Engineer: The target is a bacterial galactosyldiacylglycerol synthase, possibly just one domain of it: MITLKNKDTSETIGEITEAQLQFLRDQLEEESLEDNNYWLNRAMLEVLREQGADAELLKLLESAMASKDDIEIEW

The starting binder is a nanobody, numbered sequentially rather than by an antibody scheme: EVQLVESGGGLVQAGGSLRLSCAASGFTGIPVYTYWYRQAPGKEREWVAAISRRGRLYYADSVKGRFTISRDNSKNTVYLQMNSLKPEDTAVYYCNVVDRDSSGRMREYWGQGTQVTVSS

Predicted complex (target, then binder):
């Protein structure tokens, strides 16, 4: 399991599997190849949904973003 | 002083093409993301396409195969090539840039928009 955190607040978002992390890597792009973070907005959540993200992963990310229009996640 | 200026909008017949430009100034490099959004009268703003700093391209399903986002780094300009236009594509198109400020926080910047009108 991999712990996701909010990069801006350091709050723990939750735990994800290696397969779920690999899905994010397949669909998203880091600013640098060495970075372990992604910035997400509502548009990028829609991309993940359209590409077949599992419901548990989407729920985690949507819950983490709930009161904001975007979030930066890191691991 | 970040500025985003959209241009290239206009009136075009259905089936026609337009190329929108988003010229960016005041950034120190290539932005982390550049998006095109659109908003039709009486509707919510919706995303259309995006390009990342490293060049990865994203499209909303409604425009895939018809629209192409691209970037010319020498001009700090992002383009949206719109082909096979439909009356449903009529909207104000907005450029949205996402980049880090001097503190390292992500900031969003928006242009004023350019009108695209597709007549039947």
């Amino acid at each position: 399991m991999i712990t996701l955190k909010n990069k801006d607040t350091s709050e723990t978002i939750g735990e994800i599997t290696e397969a779920q992390l690999q899905f994010l890597r397949d669909q998203l792009e880091e600013e640098s190849l060495e970075d372990n973070n992604y910035w997400l907005n509502r548009a990028m959540l829609e991309v993940l949904r359209e590409q077949g993200a599992d419901a548990e992963l989407l729920k985690l990310l949507e819950s983490a973003m709930a009161s904001k229009d975007d979030i930066e996640i890191e691991w | 002083e970040v500025q985003l200026v959209e241009s290239g909008g206009g009136l075009v017949q259905a089936g026609g093409s337009l190329r929108l430009s988003c010229a960016a100034s005041g950034f120190t490099g290539i932005p982390v993301y550049t998006y095109w959004y659109r908003q039709a009268p009486g509707k919510e703003r919706e995303w259309v396409a995006a390009i990342s700093r490293r060049g990865r391209l994203y499209y909303a399903d409604s425009v895939k195969g018809r629209f192409t986002i691209s970037r010319d780094n020498s001009k700090n300009t992002v383009y949206l090539q719109m082909n096979s236009l439909k009356p449903e594509d009529t909207a104000v198109y907005y450029c949205n840039v996402v980049d880090r400020d001097s503190s390292g926080r992500m900031r969003e910047y928006w242009g004023q928009g350019t009108q695209v009108t597709v007549s039947s």

How does it sit?

Analyst: Every structure and outcome here is computed, not measured. The binder's Y33, Y35, V98, M106 and E108 gather around W39 on a target strand, while its W47 and Y58 lie against the helix carrying A43, M44 and V47. Binder arginines 53, 54 and 100 form salt bridges with an acidic target loop at E29 and E31, and R56 hydrogen-bonds to the target backbone just before it. This design is our first parent.

Engineer: What does Y58R+R105G do?

Analyst: It underperforms in silico. In CDR2, R58 hydrogen-bonds to the target's D26 and Q27 but gives up the ring's packing on M44 and V47. In CDR3, glycine forfeits the salt bridge to target D8. Either loss could matter.

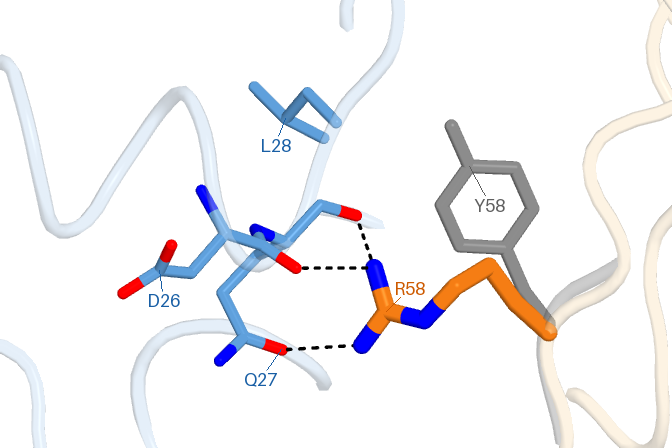
Y58R near target D26, Q27 and L28, with the old binder overlaid on the new pose (old side chain gray, new orange, target residues blue). In every panel, a dashed line is a polar contact in that particular model; only those that persist from model to model count as bonds in the text.

Engineer: And R56K+R100H?

Analyst: The modelled interaction gets weaker. K56 still touches target Q27 but loses arginine's backbone hydrogen bonds. H100 in CDR3, shorter and mostly uncharged, drops the salt bridges to target E31 and E72.

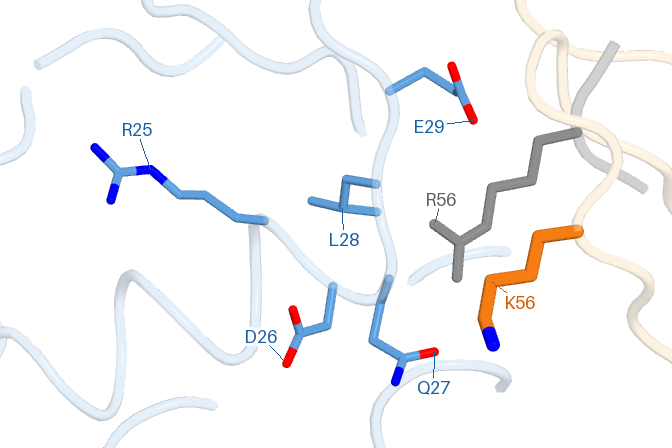
R56K beside target residues R25 through E29.

Engineer: How about G29D+V32T, in CDR1?

Analyst: That is a poorer predicted binder. T32 trades valine's packing on target E31 for a hydrogen bond, and binder position 29 makes no lasting contact either way. Adding an acid near an acidic target, or losing glycine's flexibility, might be responsible.

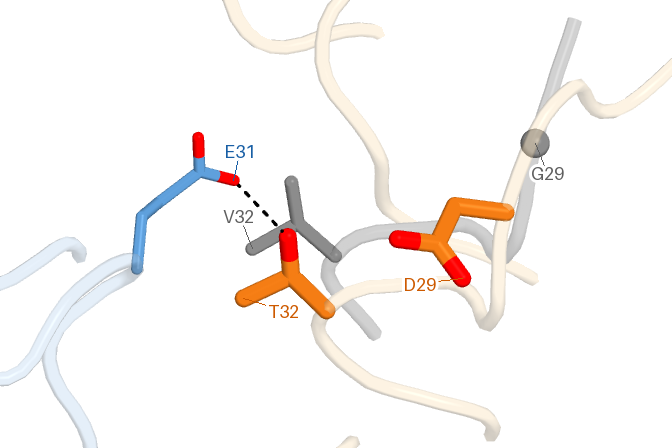
V32T and G29D, shown with target E31.

Engineer: What happens with S52N+R100K?

Analyst: The modelled interface deteriorates. N52 in CDR2 only grazes target E29, where serine makes a hydrogen bond. K100 keeps the charge but not the salt bridges to target E31 and E72, suggesting that arginine's reach and shape matter.

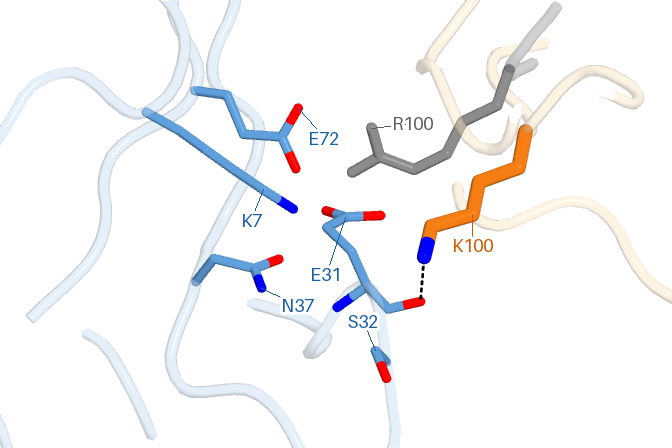
R100K among target K7, E31, S32, N37 and E72.

Engineer: And R54K+V98L?

Analyst: The pair is expected to reduce affinity. K54 in CDR2 loses the salt bridge to target E29 and the contact with L33, though its backbone now bonds to E29. L98 in CDR3 still meets target W39, but the binder's Y33 no longer does, perhaps through crowding.

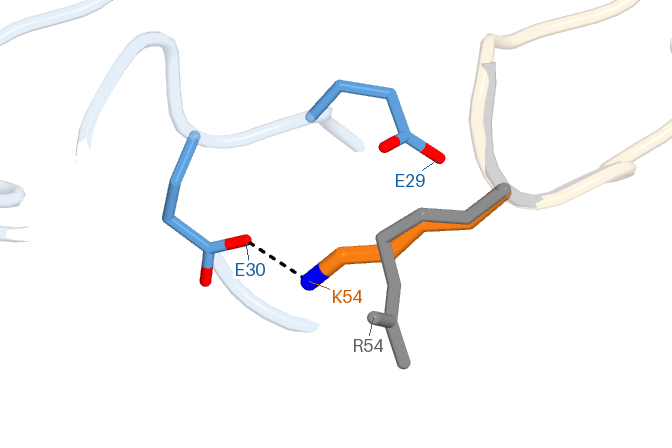
R54K near target E29 and E30, with the old binder overlaid on the new pose.

Engineer: What about Y35M+R54E?

Analyst: It outperforms in silico and becomes the parent. M35 in CDR1 keeps tyrosine's contact with target M44 but leaves W39 and N41. The binder's Y37 now hydrogen-bonds to N41, and its Y33 reaches M44, so flexible methionine may let its neighbors settle. E54 swaps a salt bridge to target E29 for a backbone hydrogen bond; charge alone would argue against it.

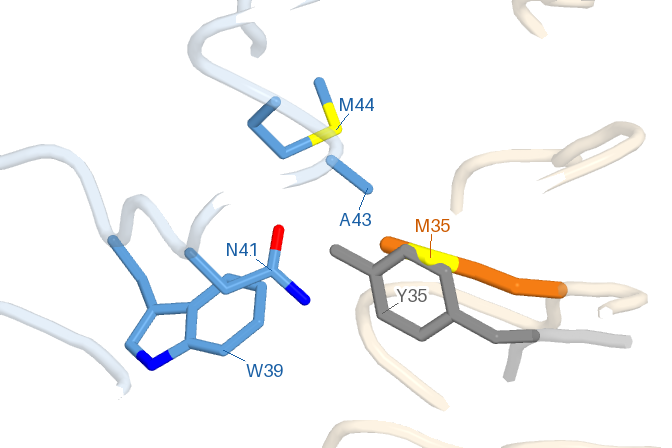
Y35M with target W39, N41, A43 and M44.

Engineer: How does S52T+Y59A fare?

Analyst: The modelled interface improves, so both swaps carry forward. T52 keeps the hydrogen bond to target E29 and adds packing, plausibly through its extra methyl group. Position 59 in CDR2 hardly reaches target E50 either way. Elsewhere, the binder's Y58 gains a hydrogen bond to Q27.

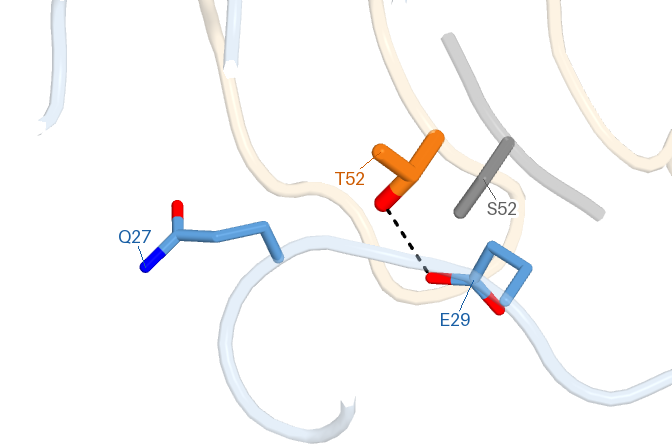
S52T beside target Q27 and E29.

Engineer: And V32T+V98A?

Analyst: This is a better predicted binder, and the new parent. Position 32 still rests on target E29 and position 98 on W39, so the contacts explain little. A polar threonine may suit the acidic loop, or alanine may give the tryptophan room.

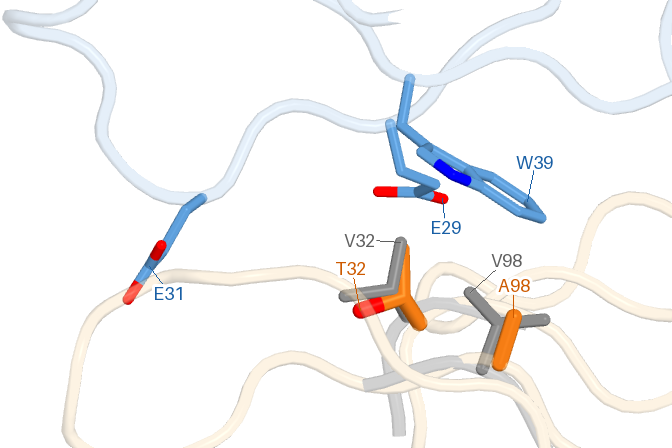
V32T and V98A with target E29, E31 and W39.

Engineer: What does A98L+M106L do?

Analyst: It underperforms badly in silico, with no reliable pose to read contacts from. Both CDR3 positions touch target W39 in the parent, so two branched leucines may not fit there.

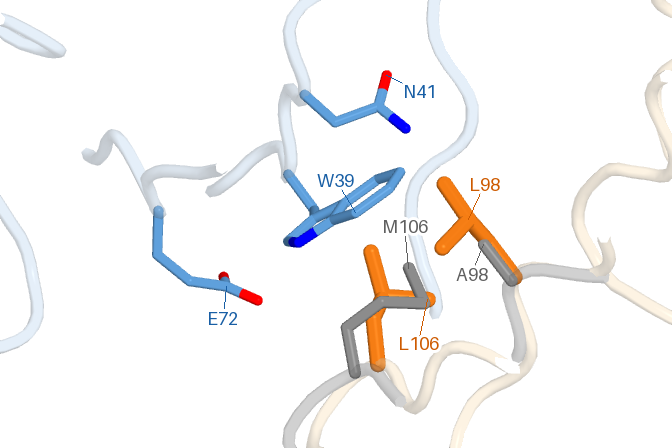
M106L and A98L laid onto the parent's pose, near target W39, N41 and E72.

Engineer: What about going back with T32V+M35Y?

Analyst: The modelled interaction gets weaker. V32 touches target E29 just as threonine does. Y35 keeps the contacts with target A43 and M44 and even restores a hydrogen bond to N41. The contacts don't explain the decline; an extra hydrogen bond is no guarantee of a gain.

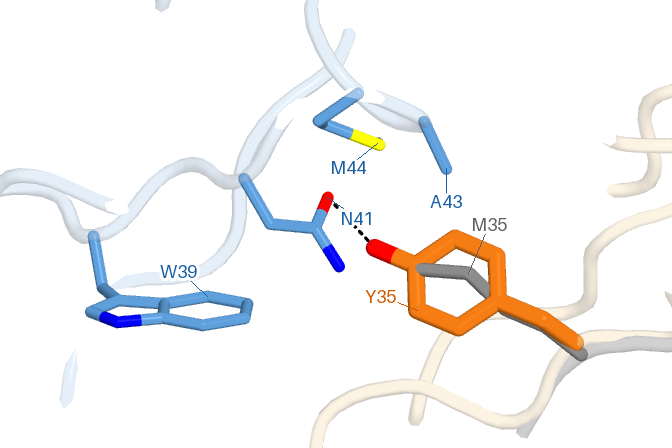
M35Y with target W39, N41, A43 and M44.

Engineer: And R56H+Y58I?

Analyst: Expect a sharp reduction in affinity. The parent's R56 bonds to the backbone of target D26 and forms a salt bridge with E29, whereas histidine merely brushes D26. I58 preserves packing on target V47 and Q51 but cannot hydrogen-bond to Q27. The lost polar links are the likely cause.

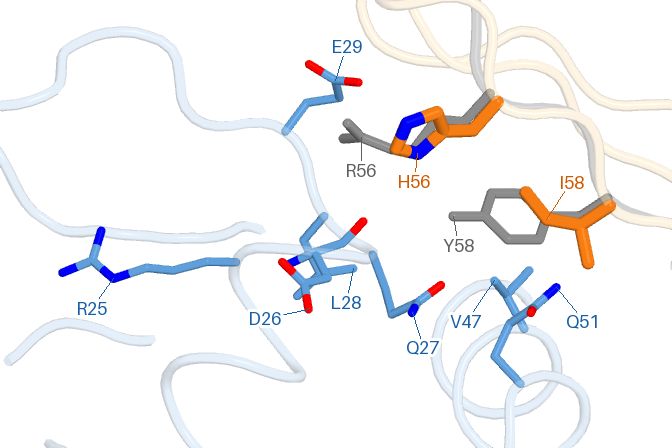
Y58I and R56H with target R25 through E29, V47 and Q51.

Engineer: What comes of Y33F+Y58F?

Analyst: The modelled interface deteriorates severely. The rings keep their packing, F33 on target W39 and M44, F58 on V47 and Q51. Without hydroxyls, they lose the hydrogen bonds to the E29 backbone and Q27 respectively, and the binder's T32 also leaves E29. At least one hydroxyl appears important.

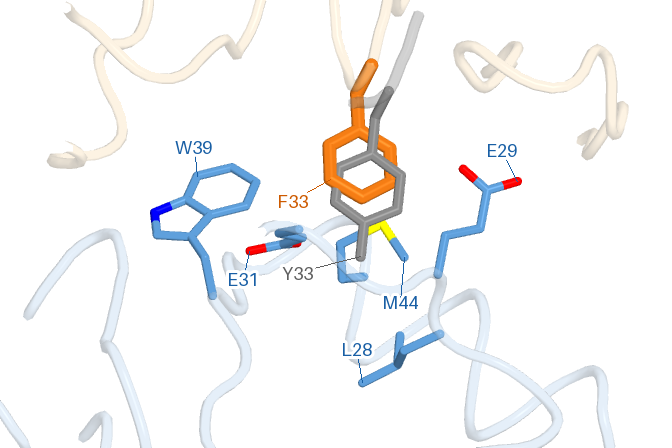
Y33F among target L28, E29, E31, W39 and M44.

Engineer: How about T32Y+R56K?

Analyst: It underperforms in silico. Y32 adds packing and a hydrogen bond at target E31, but the binder's R100 loses its packing there. K56 retains the bond to the target's D26 backbone without the E29 salt bridge, which may outweigh the new contacts.

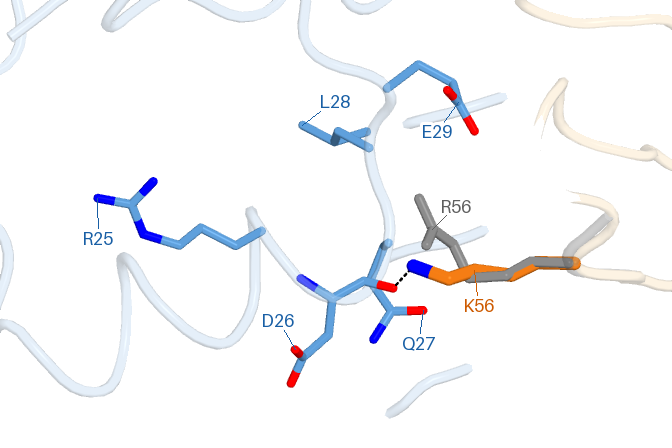
R56K beside target residues R25 through E29.

Engineer: And R56F+A98L?

Analyst: A far poorer predicted binder results, and no pose can be trusted. Phenylalanine cannot supply arginine's polar bonds to target D26 and E29, and leucine may crowd W39, but both are inferences from the parent.

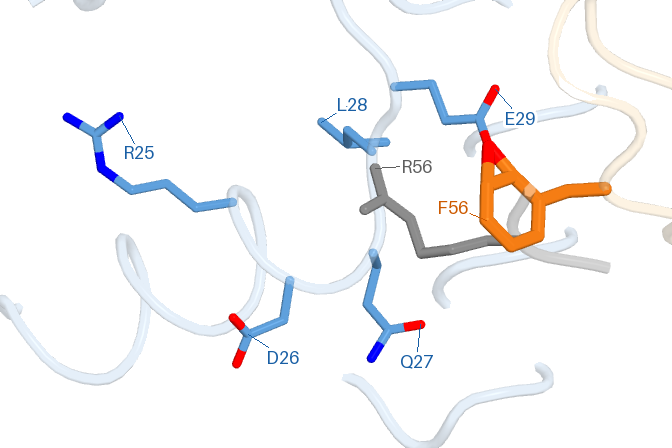
R56F with target residues R25 through E29.

Engineer: What does Y33F+R56F give?

Analyst: The modelled interaction gets much weaker. F33 stays on target W39 and M44 but releases E29, while F56 scarcely reaches D26 and has no salt bridge. The binder's T32 and T52 lose E29 too, suggesting that these contacts support one another.

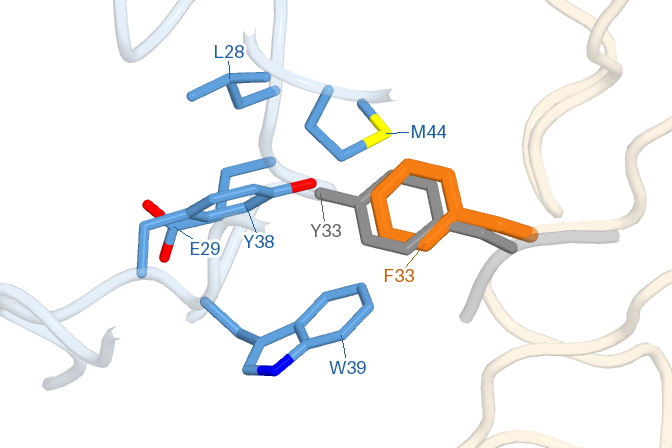
Y33F among target L28, E29, Y38, W39 and M44.

Engineer: And Y33H+R56K?

Analyst: That is expected to reduce affinity greatly. H33 packs on target W39 and M44 but seems too short to bond to the E29 backbone. K56 holds the target's D26 backbone yet loses E29, and the binder's M35 comes off A43 and M44.

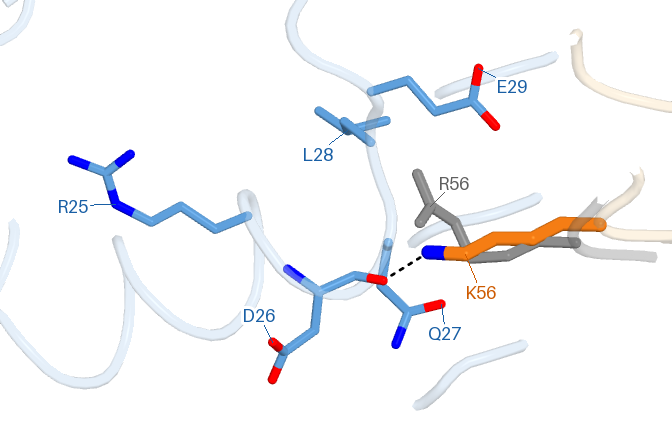
R56K next to target residues R25 through E29.

Engineer: What about A59Y+A98V?

Analyst: Restoring those starting residues makes a poorer predicted binder. Y59 remains marginal at target E50, and V98 still touches W39. However, the binder's D61 loses its hold on E50, and its E108 loses a hydrogen bond to N41, so the added bulk may act indirectly.

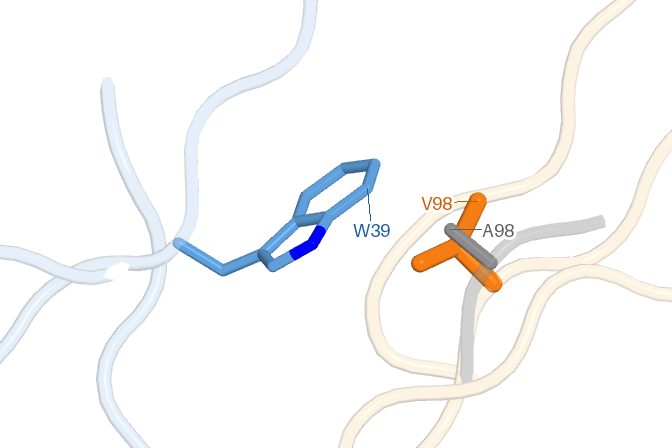
A98V beside target W39.

Engineer: How does T52Y+R105Y fare?

Analyst: The modelled interface is about as good as before, and the parent stays. Y52 exchanges the hydrogen bond to target E29 for one to the Q27 backbone, and packs across Q27, L28, E29 and M44. That may offset the loss of salt bridges from binder position 105 to D8 and from R56 to E29.

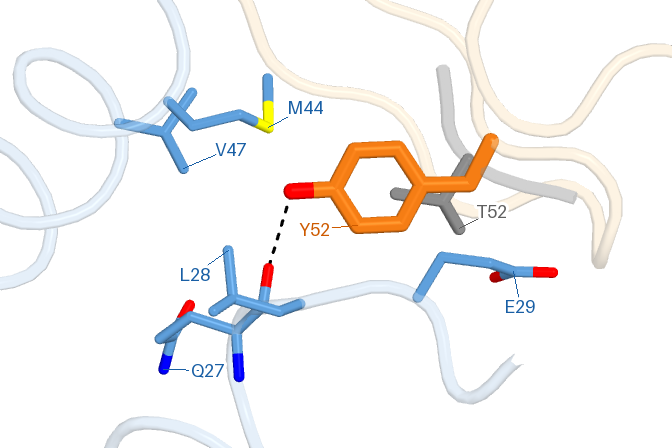
T52Y among target Q27, L28, E29, M44 and V47.

Engineer: And T52N+Y58F?

Analyst: It underperforms by a wide margin in silico. N52 all but loses target E29, and F58 keeps V47 and Q51 without the bond to Q27. The binder's T32 and Y33 also let go of E29, and new contacts with target E30 apparently fail to compensate.

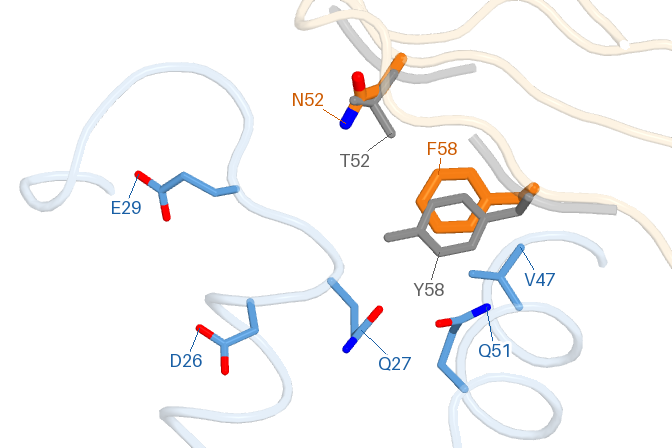
Y58F and T52N with target D26, Q27, E29, V47 and Q51.

Engineer: Which design comes out best overall?

Analyst: The parent from round eight, carrying V32T+Y35M+S52T+R54E+Y59A+V98A. It is a far better predicted binder than the start, with a confidently modelled interface: EVQLVESGGGLVQAGGSLRLSCAASGFTGIPTYTMWYRQAPGKEREWVAAITREGRLYAADSVKGRFTISRDNSKNTVYLQMNSLKPEDTAVYYCNVADRDSSGRMREYWGQGTQVTVSS

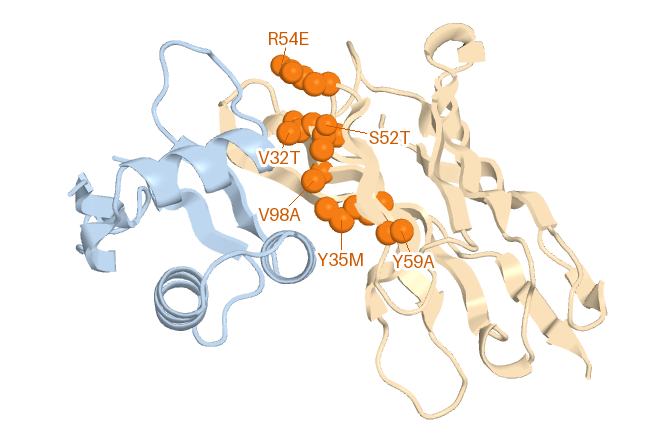
The whole final complex, with the target pale blue, the binder pale orange and side chains that differ from the start as orange spheres.

Engineer: So what does this target want from a binder?

Analyst: The predictions favor a polar network around the target's D26, Q27 and E29, supplied by tyrosines at binder positions 33 and 58, arginine at 56 and threonine at 52. Tyrosine at 52 looks tolerable, and arginine at 100 suits target E31 and E72. Alongside, they favor nonpolar packing: M35, Y37 and W47 against the target helix from A43 to V47, and a small A98 with M106 against target W39. T32, E54 and A59 belong to the favored set too, though every swap comes paired, so individual credit is uncertain.

They disfavor variants that remove those tyrosine hydroxyls, replace R56 or R100 even with lysine, or put asparagine at 52 or leucine at 98. Although the target is acidic, well-placed hydrogen bonds and fit appear to count for more than positive charge alone.